# Designing a minibinder for a response regulator receiver domain

The target is a response regulator receiver protein from Sediminispirochaeta, and the sequence shown may be just one domain of it.

Target: MAQVEGIGTDKRRLILLCDDELILRKVARKMIIACGYDAEVFDTGRDLIDYVEKKQGKEASAVIIDLQMPDMDGVALFRYFRRTFPLLPVIISTGHVDEESISSAKAVGVFYLLYKPYSILELSRVLNLALASTEH

Starting minibinder, 93 residues: SRSGRMKFTIELDFPIDEEVRREIEEELEGIRVSFEIIDGGKRIRVDAEFPDRDIDEFESDEEREEYDRNLQKAQRAVLILKRIKREAERRRQ

Computed backbone of the complex, before any changes:
Amino acid sequence: MAQVEGIGTDKRRLILLCDDELILRKVARKMIIACGYDAEVFDTGRDLIDYVEKKQGKEASAVIIDLQMPDMDGVALFRYFRRTFPLLPVIISTGHVDEESISSAKAVGVFYLLYKPYSILELSRVLNLALASTEH
Amino acid sequence: SRSGRMKFTIELDFPIDEEVRREIEEELEGIRVSFEIIDGGKRIRVDAEFPDRDIDEFESDEEREEYDRNLQKAQRAVLILKRIKREAERRRQ
């Protein structure tokens, strides 16, 4: 008899990503999958919030939020998740790389940053760090 | 095949200046790209096509690196084209 229950394909951890640009969502989905995770991607902060509130975030292992979205301030979305889902790691993704932006993100408590464009290795590294903090 | 390609499309004011055109060509090097003049010659459509396949296992390090490189190029191209579009929109104010 086949050992279907021993196959871990349904046990992949889920990563959520929010980015307003379609191609960046498609690329991120592919890169998340290449890192060995399942992915759900969202084009607005509202859709992301609706998803986690229905699921209450307990199925997701981490969320990646684009800092510059036209419909919602990424800092506000970060604070919502930190307040509402304190055990869910939040990674902030940004195309801006300057000293002031980095300092501002750290000042509001951003711990994990992902600079666009990123590699599969860079994504894997930040995800491993974020998920290790919650495995205990 | 339509299931095998990922497409990014953006429309820009035309003519685009030489510096902008050169930047687009450099960032999209090695990617299938087409340009189409539209709107009676006033706009240009830029289409970029990328392989669209899900790979969660790689046959070789070279395959992984090429896939990763193409995904990074897609990110860079989108970011640059969006920046160019935003700047053009500011100039129209």

The target's site combines hydrophobic helix residues (Ile23, Leu24, Val27, Met31, Ile33, Ala34, Ile120, Leu121), basic residues (Arg12, Lys26, Arg29, Lys30), the acidic pair Asp20 and Glu21, and a loop from Lys116 to Ser119.

Nothing here is measured in a lab: structures and outcomes alike are computed. Each variant is compared with the parent sequence, the best design so far. Mutated residues always belong to the binder, and their contact partners to the target.

## Phenylalanine 58 to leucine, leucine 71 to phenylalanine

Loop residue Phe58 rests on Ala34, and Leu71, in the binder's second helix, on Val27, Lys30 and Met31. What happens when they trade side chains?

Prediction: The swap is predicted to be tolerated, and the parent sequence stays. The pose shifts, Leu58 has no steady contact, and Phe71 exchanges Lys30 for Tyr118. Gains and losses may cancel.

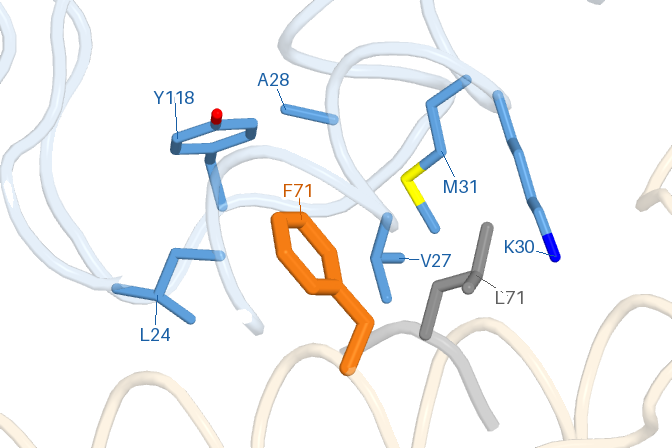
Leucine 71 to phenylalanine near Val27, Met31 and Tyr118, with the old side chain gray, the new orange and target residues blue. Throughout, dashed lines are the polar contacts of just the one model drawn; the text follows the consensus of the predictions, so the two can differ.

## Methionine 6 to isoleucine, aspartate 68 to asparagine

Met6, on the first strand, lies against Lys26 and Lys30. Helical Asp68 touches Ser119 and hydrogen-bonds to the Ile120 backbone. How do similarly sized replacements fare?

Prediction: Predicted affinity decreases. Asn68 keeps the hydrogen bond but leaves Ser119, while Ile6 loses Lys26. Either loss could be responsible.

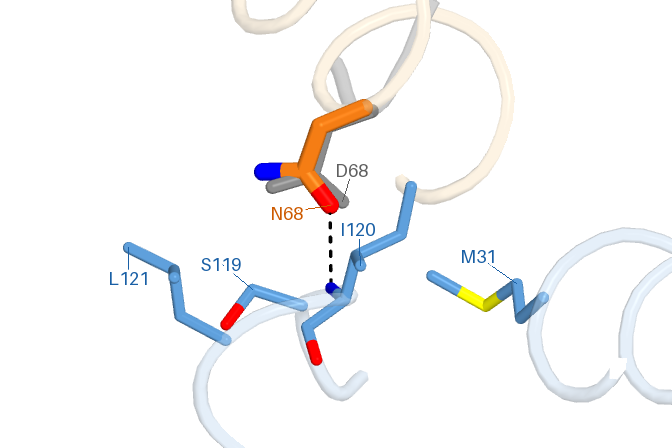
Aspartate 68 to asparagine beside target Ser119 and Ile120.

## Aspartate 56 to leucine, valine 78 to lysine

Loop residue Asp56 grazes Ile33, and helical Val78 sits against Glu21, Ile23 and Leu24. What does moving the charges do?

Prediction: This variant is expected to be a much weaker binder. Leu56 finds no steady partner and Lys78 loses Ile23. Despite nearby Glu21, a long charged chain may fit this largely hydrophobic spot poorly.

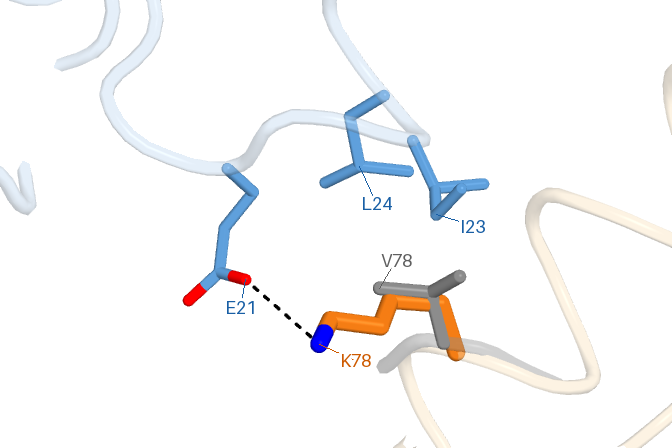
Valine 78 to lysine among target Glu21, Ile23 and Leu24.

## Aspartate 54 to glutamate, isoleucine 55 to lysine

In the same loop, Asp54 forms a salt bridge with Lys30, while Ile55 has no steady partner. What follows from a longer acid and an added base?

Prediction: Predicted affinity increases, and this becomes the parent sequence. Glu54 pairs with Arg29 and touches Ile33, while Lys55 only brushes the target. Binder Asp52 loses its bridge to Lys30, but binder Phe50 gains target Lys26 and Val27, and binder Asp56 reaches target Arg12. Glutamate's reach may help, though neither mutation is tested alone.

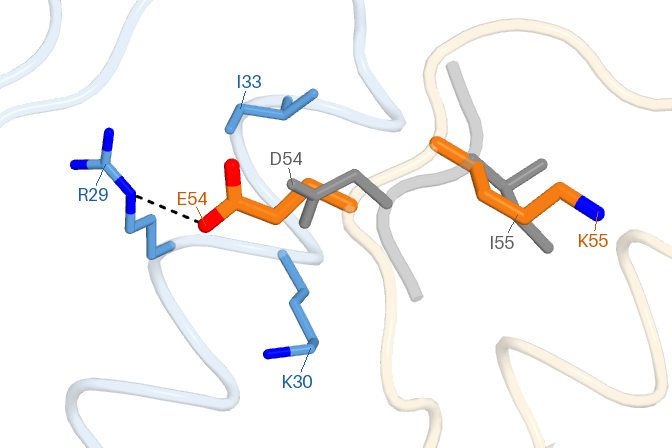
Aspartate 54 to glutamate and isoleucine 55 to lysine near target Arg29, Lys30 and Ile33.

## Aspartate 56 to glutamine, aspartate 68 to asparagine

Asp56 now pairs with Arg12 and touches Ile33, while Asp68 holds Ser119 and Ile120. Do their charges matter?

Prediction: Predicted affinity is about unchanged, so neither mutation is kept. Gln56 hydrogen-bonds to Arg12, and Asn68 preserves the aspartate's contacts. Hydrogen bonding seems sufficient, which casts suspicion on Ile6 in the earlier Asn68 variant.

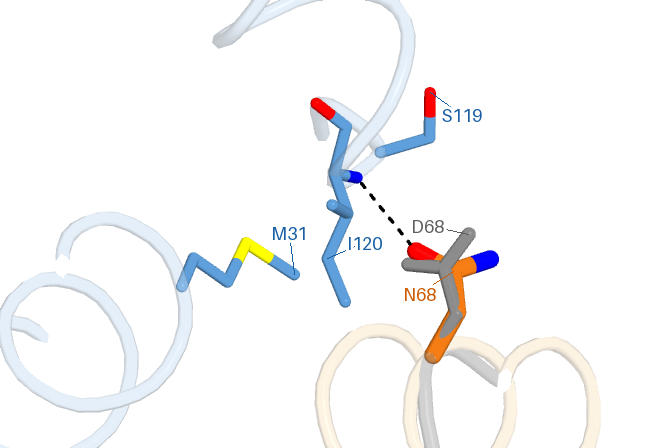
Aspartate 68 to asparagine near target Met31, Ser119 and Ile120.

## Phenylalanine 50 to leucine, glutamine 75 to tyrosine

Phe50, on the third strand, covers Lys26, Val27 and Lys30. Helical Gln75 touches Leu24, Val27 and Pro117 and hydrogen-bonds to the Tyr118 backbone. Can the ring move between these positions?

Prediction: The pair is predicted to be highly damaging. Leu50 scarcely reaches Val27, and Tyr75 touches more residues but lacks the hydrogen bond. The added packing apparently cannot offset these losses.

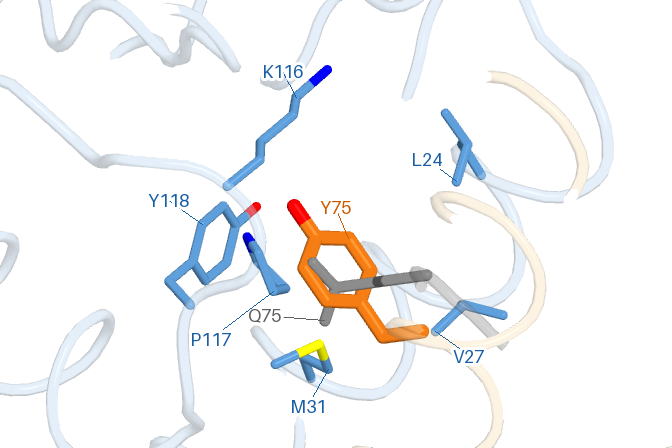
Glutamine 75 to tyrosine near target Leu24, Val27 and Tyr118.

## Aspartate 68 to proline, glutamine 75 to asparagine

Both helical residues hydrogen-bond to target backbone, Asp68 at Ile120 and Gln75 at Tyr118. How do a rigid ring and a shorter amide compare?

Prediction: This variant is predicted to bind far worse. Both hydrogen bonds vanish. Asparagine is probably too short to reach, and proline may also distort the helix.

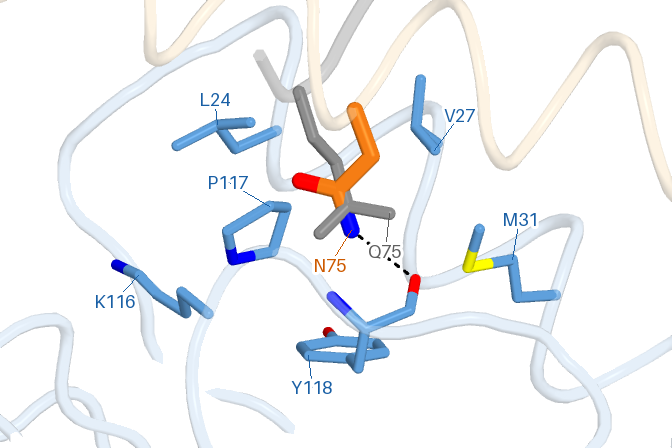
Glutamine 75 to asparagine near target Leu24, Pro117 and Tyr118.

## Lysine 55 to tyrosine, aspartate 56 to tyrosine

Lys55 skims Ile33 and Ala34, and Asp56 pairs with Arg12. Would aromatic rings suit this loop?

Prediction: The mutations are predicted to destabilize the complex. Tyr55 gains Ile120 and Tyr56 rests on Ile33, but the Arg12 bridge disappears and binder Glu54 packs less against Arg29. These polar partners may matter more than extra hydrophobic contact.

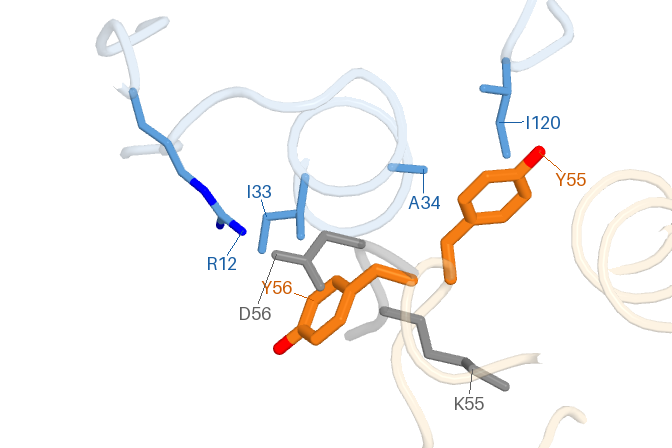
Lysine 55 and aspartate 56, each to tyrosine, near target Arg12, Ile33 and Ala34.

## Proline 51 to alanine, tyrosine 67 to leucine

Strand residue Pro51 lightly touches Lys30, and helical Tyr67 grazes Lys30, Ala34 and Ile120. Do such faint contacts count?

Prediction: A weaker binder is expected. Neither replacement holds a steady contact, and binder Phe50 leaves Lys26 and Val27. The original residues may help shape the binder's surface.

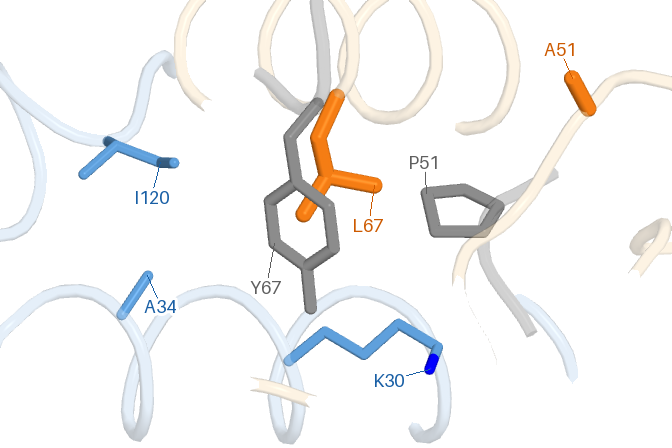
Proline 51 to alanine and tyrosine 67 to leucine near target Lys30, Ala34 and Ile120.

## Phenylalanine 58 to tryptophan, leucine 71 to tyrosine

Phe58 meets Ala34, and Leu71 meets Val27, Lys30 and Met31. What if both grow?

Prediction: Predicted affinity falls. Both keep their partners, while contacts elsewhere rearrange. Phenylalanine at 71 is tolerated in the first variant, so tyrosine's hydroxyl or tryptophan's bulk may be the problem.

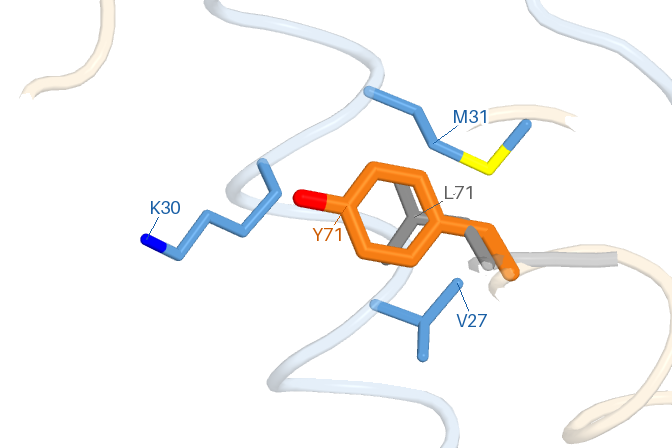
Leucine 71 to tyrosine against target Val27, Lys30 and Met31.

## Arginine 53 to tyrosine, arginine 64 to phenylalanine

Loop residue Arg53 just reaches Lys30, and helical Arg64 has no steady partner. What happens when both turn aromatic?

Prediction: The pair is predicted to stabilize the complex and becomes the parent sequence. Tyr53 remains peripheral, while Phe64 settles on Ile120 and Leu121. Binder Asp52 gains a bridge to Lys26, and binder Phe50 shifts to Ile23. Covering hydrophobic surface and shedding positive charge near a basic site could both contribute.

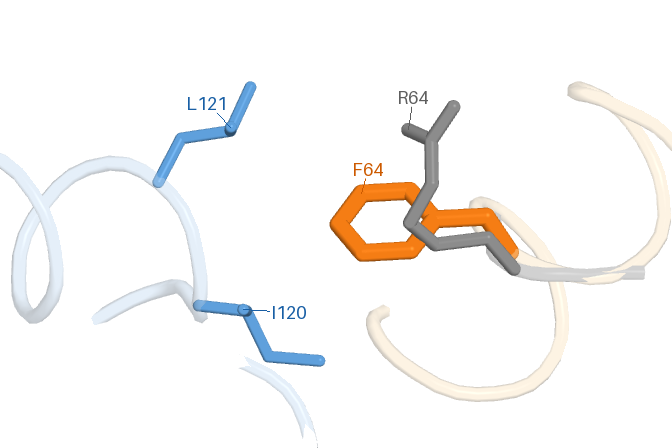
Arginine 64 to phenylalanine beside target Ile120 and Leu121.

## Isoleucine 38 to leucine, tyrosine 53 to histidine

Ile38, on the second strand, has no steady target contact, and Tyr53 only brushes Lys30. Are they interchangeable with similar residues?

Prediction: This variant is predicted to bind worse. Their own contacts are unchanged, but binder Met6 loses Ile23 and Lys26, and binder Phe8 loses Glu21. The effect seems indirect.

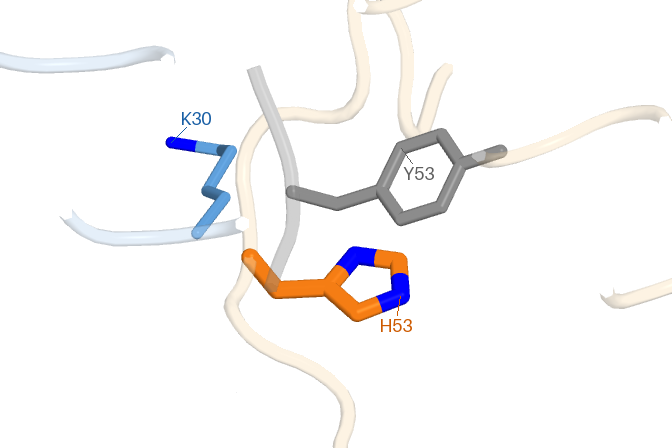
Tyrosine 53 to histidine near target Lys30.

## Methionine 6 to isoleucine, threonine 9 to isoleucine

Met6 now lies on Ile23 and Lys26, while its strand neighbor Thr9 has no steady partner. How does isoleucine fare at both?

Prediction: The change is predicted to be damaging. Neither isoleucine engages the target, and binder Asp52 loses its bridges to Lys26 and Lys30. Methionine's flexible reach is probably missed.

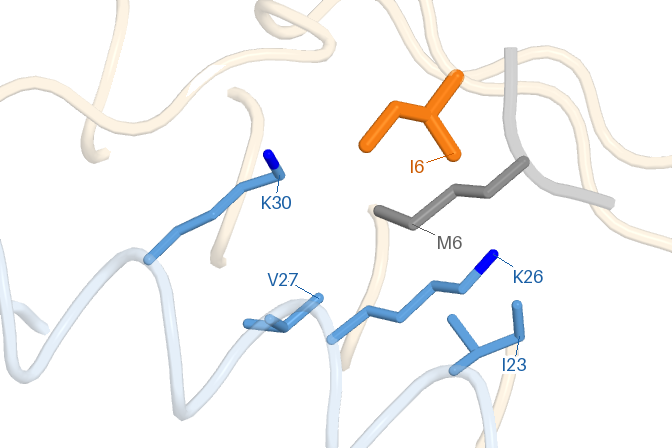
Methionine 6 to isoleucine near target Ile23 and Lys26.

## Serine 1 to asparagine, valine 33 to leucine

Neither terminal Ser1 nor strand residue Val33 steadily touches the target. Will changing them register?

Prediction: Both are predicted to be tolerated, and the parent sequence stands. The replacements also stay off the interface, which likely explains it.

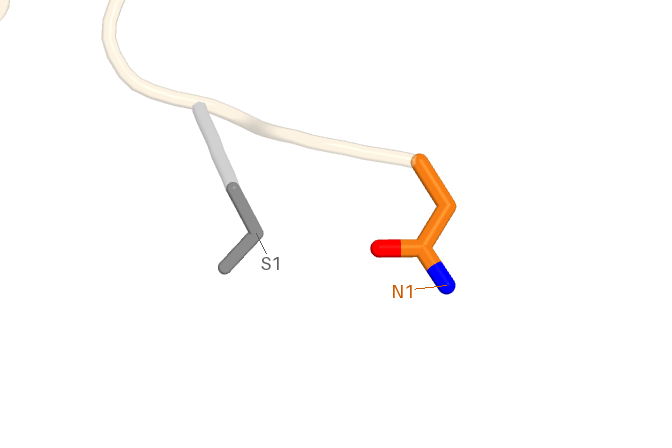
Serine 1 to asparagine, with the old binder overlaid on the new pose and no target residue nearby.

## Arginine 2 to proline, threonine 9 to isoleucine

Arg2, in the opening loop, and Thr9 both lack steady partners. What do these two mutations do together?

Prediction: Predicted affinity holds level, and neither is carried forward. No contacts form. Since Ile9 appears harmless here, Ile6 is the likelier cause of the decrease when those two are combined.

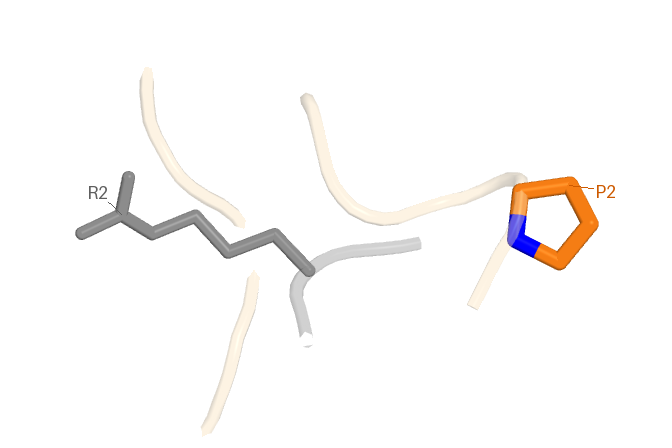
Arginine 2 to proline, with the old binder overlaid on the new pose and no target residue nearby.

## Phenylalanine 8 to leucine, leucine 71 to histidine

Strand residue Phe8 touches Glu21 and Ile23, and Leu71 covers Val27, Lys30 and Met31. What comes of removing one ring and adding another?

Prediction: Predicted affinity decreases sharply. Leu8 loses Glu21, while His71 keeps the same neighbors. Burying polar histidine against valine and methionine is plausibly costly, though Leu8 may share the blame.

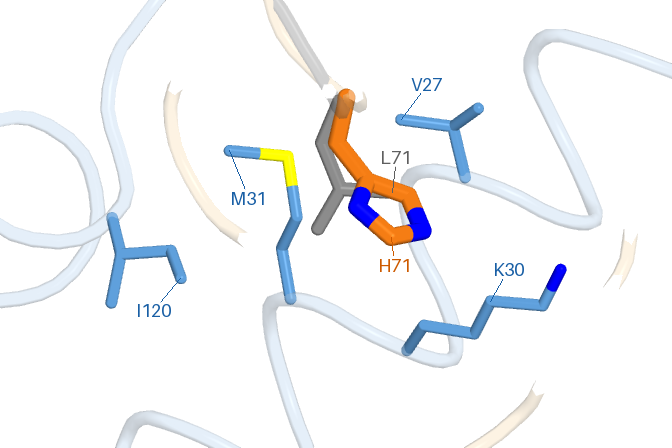
Leucine 71 to histidine against target Val27, Lys30 and Met31.

## Tyrosine 53 to glutamate, aspartate 56 to tyrosine

Tyr53 grazes Lys30, and Asp56 pairs with Arg12 beside Ile33. Does it matter which position carries the acid?

Prediction: This variant is expected to be a weaker binder. Glu53 barely meets Lys30, Tyr56 touches Arg12 without a salt bridge, and binder Asp52 loses Lys26. An acid seems useful only where it can pair up.

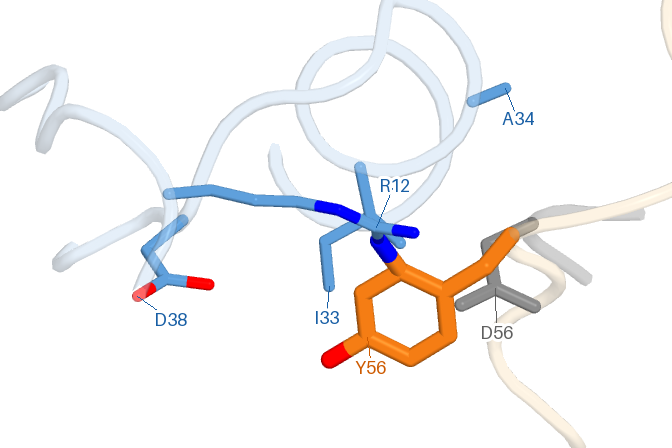
Aspartate 56 to tyrosine near target Arg12 and Ile33.

## Methionine 6 to proline, lysine 55 to isoleucine

Met6 rests on Ile23 and Lys26, and Lys55 skims Lys30, Ile33 and Ala34. How does proline fare alongside the original isoleucine?

Prediction: The pair is predicted to destabilize the complex. Neither residue keeps a steady contact, and both salt bridges of binder Asp52 disappear, as they do with Ile6 and Ile9. Losing methionine is the likely common cause.

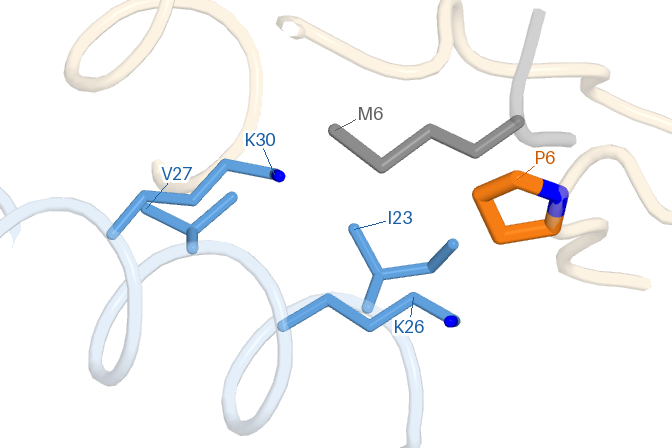
Methionine 6 to proline near target Ile23, Lys26 and Lys30.

## What the predictions favor

The best design carries arginine 53 to tyrosine, aspartate 54 to glutamate, isoleucine 55 to lysine and arginine 64 to phenylalanine. It is predicted to bind far better than the start, with a confidently modelled interface.

Final design: SRSGRMKFTIELDFPIDEEVRREIEEELEGIRVSFEIIDGGKRIRVDAEFPDYEKDEFESDEEFEEYDRNLQKAQRAVLILKRIKREAERRRQ

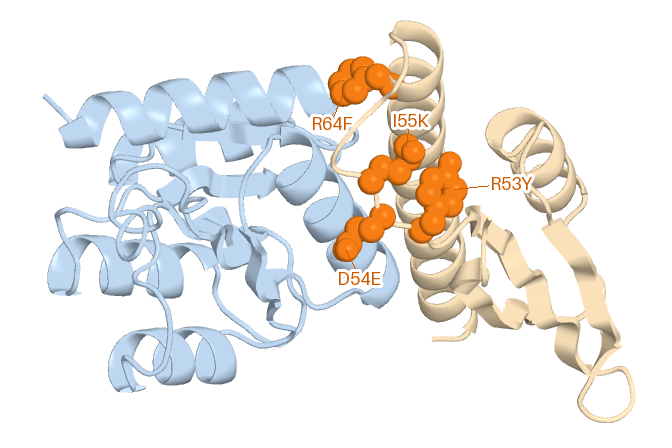
The final complex, with the target pale blue, the binder pale orange and the mutated side chains as orange spheres.

The predictions favor hydrophobic binder residues over the target's helices: Met6, Phe8 and Phe50 around Ile23, compact Val78 at Leu24, leucine or phenylalanine at 71 over Val27 and Met31, and Phe64 on Ile120 and Leu121. They also favor hydrogen bonds to target backbone, from Gln75 to Tyr118 and from aspartate or asparagine at 68 to Ile120.

The target's basic residues suit an acidic binder loop, with Asp52 facing Lys26 and Lys30, Glu54 facing Arg29, and aspartate or glutamine at 56 facing Arg12. Binder Lys82 pairs with target Glu21, though it is never varied.

Because mutations come in pairs, individual blame remains an inference. Still, the predictions argue against replacing Met6, Tyr53 or Gln75, and against tyrosine at 56, proline at 68, polar rings at 71 and lysine at 78.